# Reading a nanobody interface with BetR, one mutation at a time

The target is a BetR N-terminal domain-containing transcription regulator from Rathayibacter, possibly just one domain of it: MNDALHPDPGTAVVIDAVNRSHRSHASIARSLGISDSTMHRKMTCKSPMTVAEADRICRTLRTTFSAELRRAQV

The starting binder is a nanobody of 119 residues: EVQLVESGGGLVQPGGSLRLSCAASGFTFPIHMMSWVRQAPGKGLEWIGRISPLGITDYNPSLQSLVTISRDNSKNTLYLQMNSLRAEDTATYYCARANFGRPGELDYWGQGTTVTVSS

The site centres on a helical stretch of the target from A12 to R20 and the residues that follow it, through H25. The target's N-terminal segment and its more distant M43 and R71 also take part. All three of the nanobody's binding loops, CDR1, CDR2 and CDR3, reach this surface. Residues are numbered sequentially along each chain, not by an antibody scheme.

Every structure and binding effect described here is computed, not measured. Each step makes one mutation in the parent, the best design so far, and is compared with it.

## 1. What does L54Y, a larger side chain in CDR2, do?

Predicted affinity is far lower, and the parent stays. The binder's L54 lies against target A12, V13 and D16, with a backbone hydrogen bond to D16. With tyrosine, no reliable binding arrangement emerges. Alanine and valine offer a small nonpolar surface that suits leucine, and a long ring with a polar tip may not fit it.

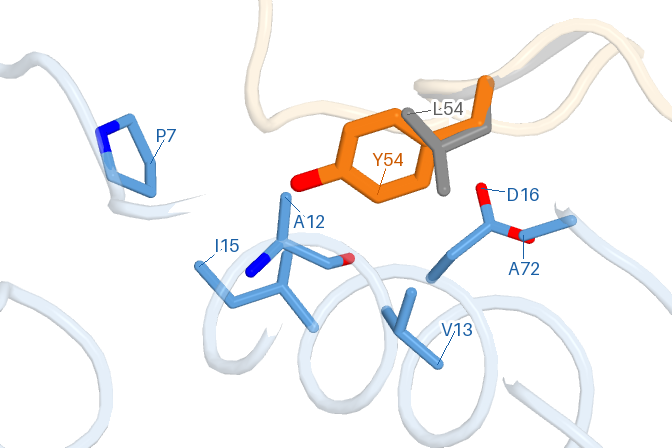
L54Y is overlaid on the parent's pose, with the old side chain gray, the new one orange, and target residues including A12, V13 and D16 blue. Each close-up shows one of several predicted models, with close polar atoms joined by dashes; the text follows the consensus of the predictions, so the two can differ.

## 2. What happens when G101S adds a side chain in CDR3?

This mutation gives higher predicted affinity and is carried forward. Glycine makes a hydrogen bond from its backbone to that of target H25. Serine keeps the bond and also rests against H25, while elsewhere the binder's I31 loses contact with target I15. The added packing plausibly outweighs that loss, and replacing a flexible glycine may also steady the loop.

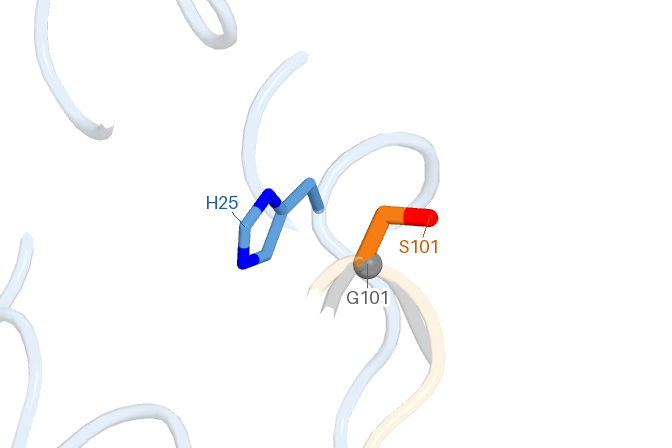
G101S is shown beside target H25.

## 3. How does F100H, one ring for another in CDR3, fare?

It leaves predicted affinity much lower, so phenylalanine stays. The binder's F100 nestles against target I15, H25 and M43 and makes a backbone hydrogen bond to H25. The histidine variant cannot be placed on the target with confidence. Its smaller, more polar ring is probably a poor partner for the greasy isoleucine and methionine.

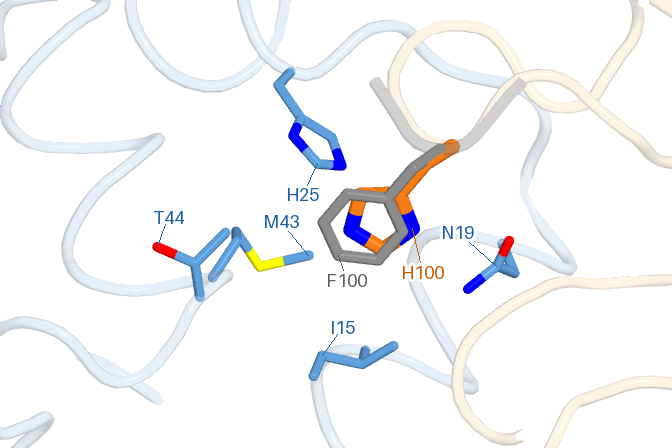
F100H is laid onto the parent's pose among target I15, H25 and M43.

## 4. What if L54N puts a polar group in CDR2?

Predicted affinity falls far below the parent's. Leucine's contacts with target A12, V13 and D16 give way to a complex too uncertain to read. Asparagine is close to leucine in shape, but its amide needs hydrogen-bond partners, which alanine and valine side chains cannot supply. That mismatch is a likely cause.

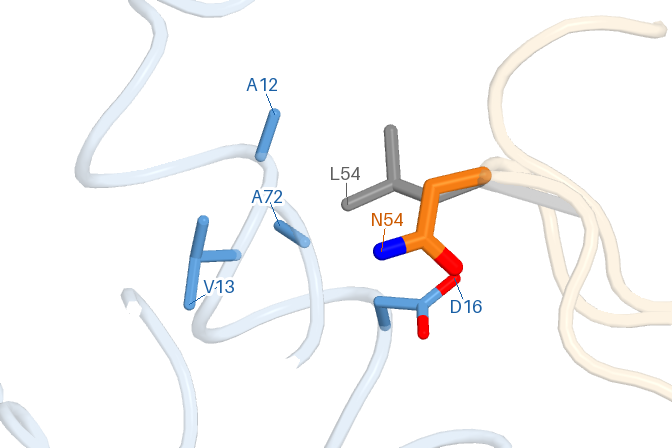
L54N is superimposed on the parent's pose near target A12, V13 and D16.

## 5. What does the nonpolar exchange F100L bring?

The result is much lower predicted affinity. Where phenylalanine spans target I15, H25 and M43, leucine yields no dependable bound structure. Taken with histidine, this suggests that neither a ring nor a greasy side chain is enough by itself. The position seems to need a surface that is broad, flat and nonpolar at once.

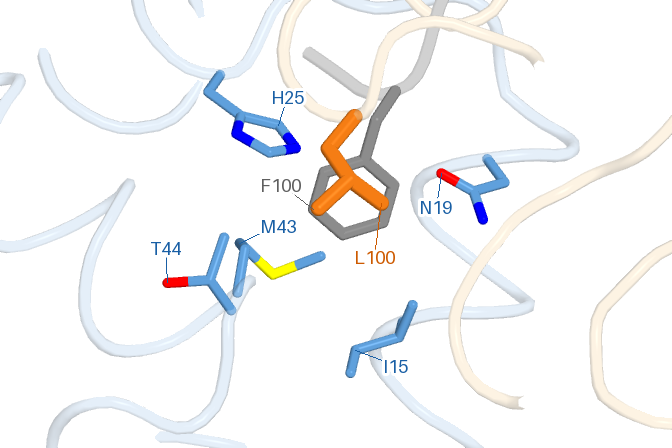
F100L appears with target I15, H25 and M43.

## 6. Does stiffening CDR3 with S101P matter?

Predicted affinity is essentially unchanged, and the parent keeps serine. Both residues lean on target H25 and share a backbone-to-backbone hydrogen bond with it. Proline has no backbone NH to donate, so the binder presumably contributes its carbonyl oxygen to that bond. Serine's hydroxyl appears dispensable.

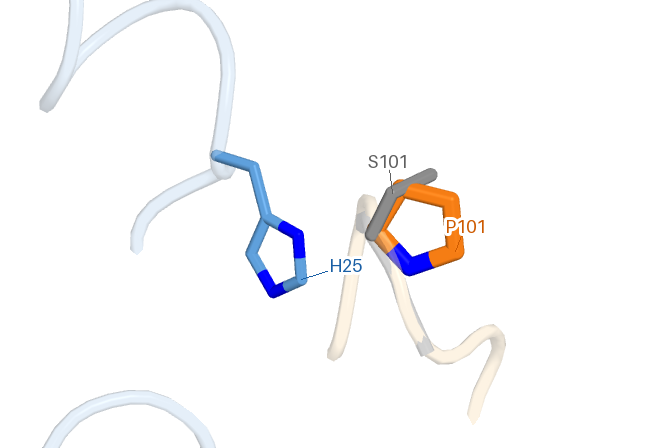
S101P is drawn next to target H25.

## 7. How does CDR1 respond to I31Y?

With tyrosine, predicted affinity is lower, and isoleucine stays. In the parent, the binder's I31 touches target P7 and makes a backbone hydrogen bond to target N19. Tyrosine retains both, so the contacts do not explain the loss.

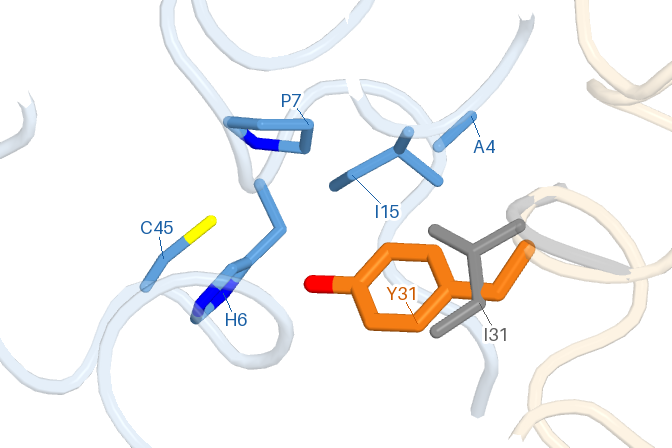
I31Y is shown with target residues including H6, P7 and I15.

## 8. What difference does an isomer make in L54I?

A large one: predicted affinity is far lower. Leucine's fit against target A12, V13 and D16 has no trustworthy counterpart in the variant. Isoleucine is just as large and similarly nonpolar, but it branches closer to the backbone. Since tyrosine and asparagine also fare badly, this patch seems to select leucine's particular shape.

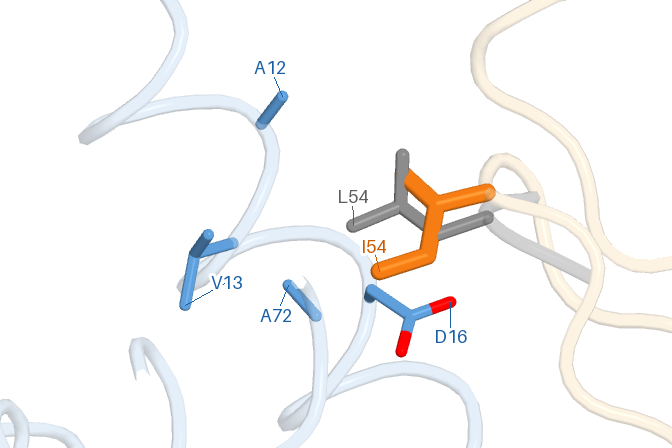
L54I is seen near target A12, V13, D16 and A72.

## 9. What comes of a greasier CDR1 with T28L?

Lower predicted affinity follows, so the mutation is dropped. The binder's T28 only grazes target L5. Leucine packs against it, and the binder's P30 gains contact with the same residue. These gains do not account for the decline, and they show that more contact need not mean a better design.

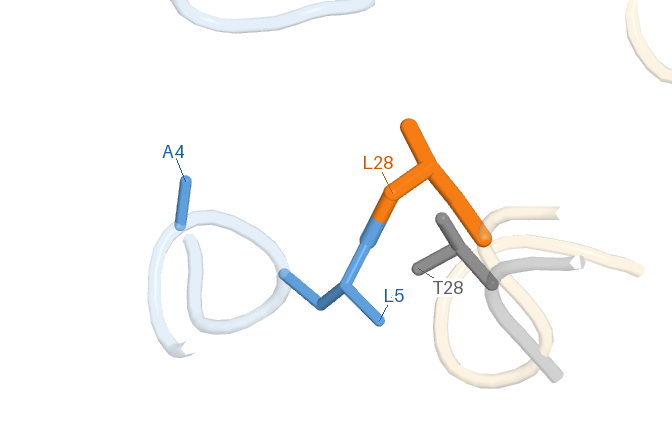
T28L is pictured beside target A4 and L5.

## 10. What does an amide do in CDR3, with S101N?

Predicted affinity comes out lower than with serine, which stays. Asparagine preserves the backbone bond to target H25 but replaces the packing on that residue with another hydrogen bond. Serine and proline both pack there and perform alike, so close contact may be worth more than a polar bond that must compete with water.

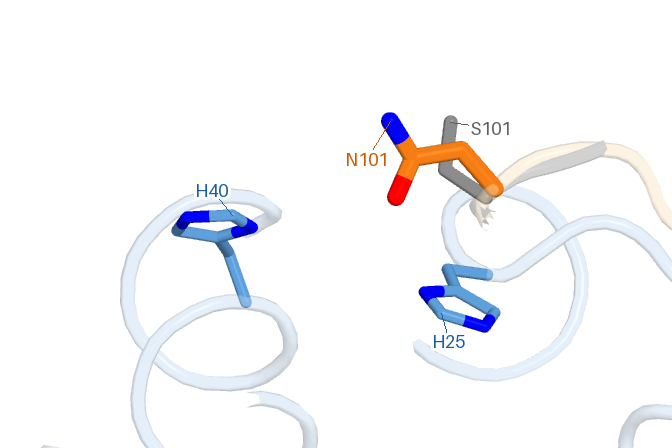
S101N is displayed with target H25 and H40.

## 11. What if I31T places a smaller branched residue in CDR1?

The variant has far lower predicted affinity. Isoleucine meets target P7 and bonds through its backbone to target N19, whereas threonine leaves the nanobody without a well-defined placement. Threonine branches at the same point but offers less nonpolar surface. Together with the milder loss for tyrosine, this suggests a preference for a medium-sized hydrophobic residue.

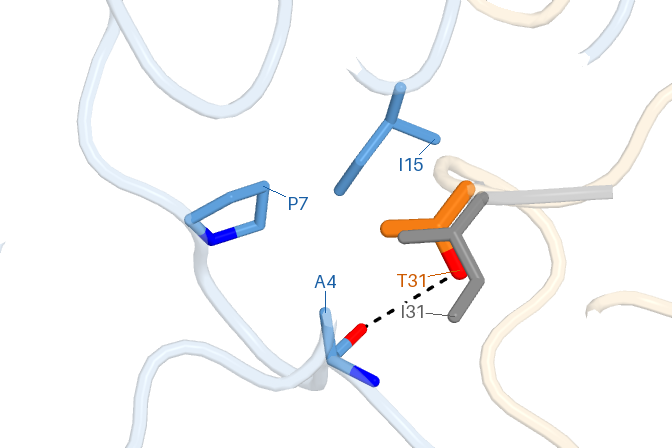
I31T is shown alongside target A4, P7 and I15.

## 12. How does loosening CDR3 with P103N turn out?

Predicted affinity is sharply lower, and proline remains. The binder's P103 sits against target N19, H22 and R23, where the helix gives way to a loop. No convincing complex is found with asparagine. Proline probably supplies both a compact packing surface and a restraint on CDR3, though this one mutation cannot separate the two roles.

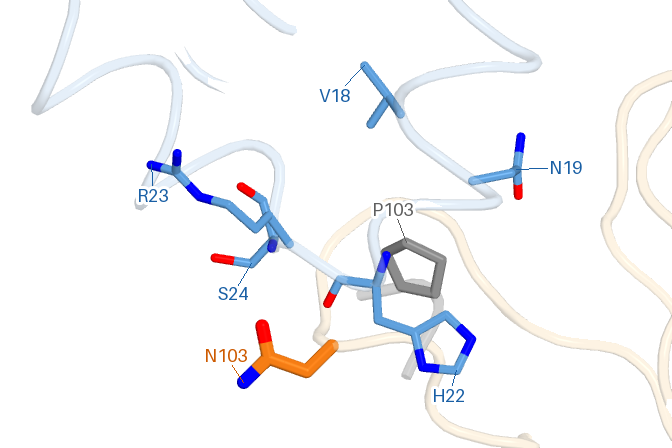
P103N is overlaid on the parent's pose by target N19, H22 and R23.

## 13. What follows when R50Y trades a charge for a ring in CDR2?

Predicted affinity is higher, and this design, which also carries G101S, becomes the parent. Arginine both hydrogen-bonds to target H22 and packs against it, while tyrosine keeps only the packing. An aromatic face may suit the histidine ring better, and it avoids the cost of partly stripping water from a charge. A design can lose a hydrogen bond and still improve.

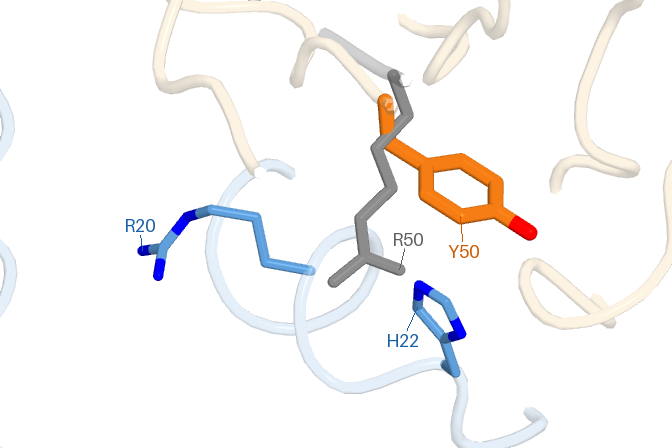
R50Y is drawn with target R20 and H22.

## 14. How does F100L behave in this new parent?

Once again, predicted affinity is much lower. The parent's phenylalanine contacts target I15, H25 and M43, and the leucine variant has no credible bound position. The preference for F100 holds with either arginine or tyrosine at binder position 50, which points to a local requirement.

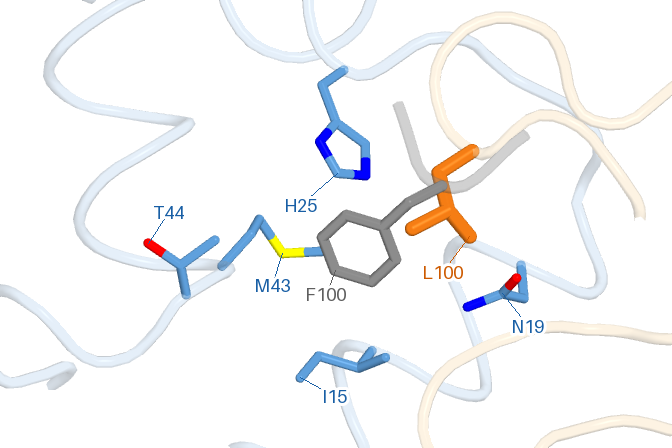
F100L is placed on the parent's pose among target I15, H25 and M43.

## 15. What is the effect of shortening a CDR1 side chain with M33T?

It makes predicted affinity far lower, and methionine is kept. The binder's M33 lies along target N19 and H22, with a backbone hydrogen bond to N19. Threonine loses that bond and the H22 contact, and scarcely reaches N19. The binder's F100 also parts from target I15, so methionine's long, flexible chain may help seat more than its own loop.

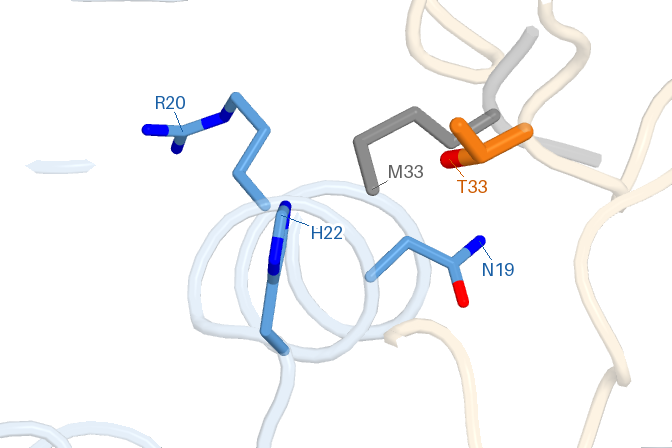
M33T appears beside target N19, R20 and H22.

## 16. What does P30R, a long charged residue in CDR1, change?

It brings higher predicted affinity and joins G101S and R50Y in the parent. Proline has no consistent contact with the target. Arginine hydrogen-bonds to the backbone of target D3 and L5 and rests against H6. Its reach and its guanidinium group, a good donor to backbone carbonyls, probably explain the gain.

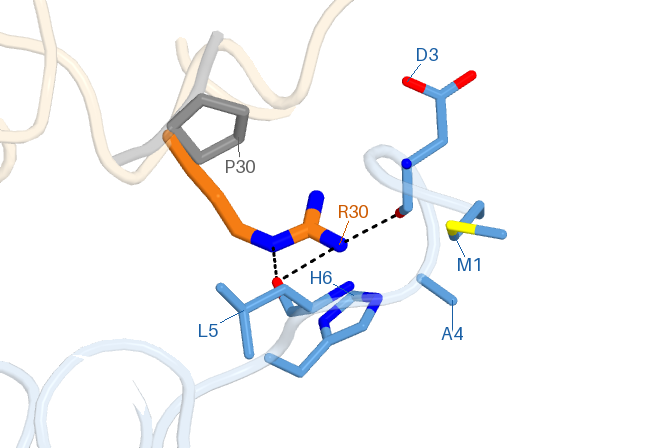
P30R is shown with target residues including D3, L5 and H6.

## 17. And what about a compact nonpolar residue there, with R30V?

Predicted affinity is lower with valine, so arginine stays. The hydrogen bonds to target D3 and L5 disappear, as does the packing on H6, leaving only a light touch on L5. Like proline, valine is short and has no side-chain donor, which supports the idea that reach and hydrogen bonding matter here.

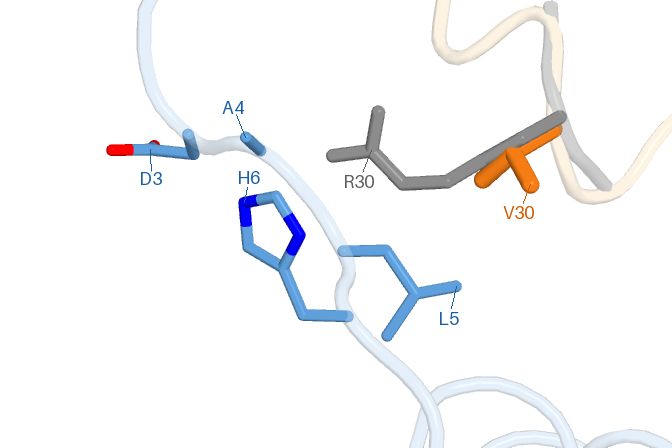
R30V is pictured near target D3, A4, L5 and H6.

## What does this target want from a binder?

The best design combines P30R, R50Y and G101S, and its predicted affinity is far higher than that of the starting nanobody. Its interface is modelled with confidence.

Its sequence is: EVQLVESGGGLVQPGGSLRLSCAASGFTFRIHMMSWVRQAPGKGLEWIGYISPLGITDYNPSLQSLVTISRDNSKNTLYLQMNSLRAEDTATYYCARANFSRPGELDYWGQGTTVTVSS

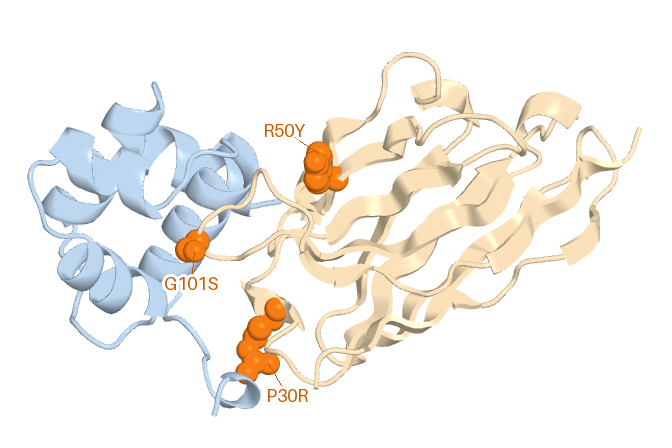
The whole complex shows the target in pale blue and the binder in pale orange, with the side chains from P30R, R50Y and G101S as orange spheres.

The predictions favor a core of closely fitted nonpolar side chains. On the binder, that means leucine at 54 against target A12, V13 and D16, and phenylalanine at 100 against target I15, H25 and M43. Methionine at 33 and proline at 103 cover target N19 and H22, while isoleucine at 31 meets target L5 and P7. The binder's S52, P53 and I56 add contacts around target D16 and R20, but their preferences are untested.

Around that core, the predictions favor a long hydrogen-bond donor at binder position 30 for the target's N-terminal backbone, an aromatic ring at 50 for target H22, and a compact serine or proline at 101 for target H25. Threonine is preferred to leucine at 28, and in the best design it bonds to the backbone of target N2 and D3.

They argue against shrinking, reshaping or adding polarity to the core, even by a change as modest as leucine to isoleucine. They also warn against trading packing for a hydrogen bond at target H25, or assuming that an extra contact will raise predicted affinity.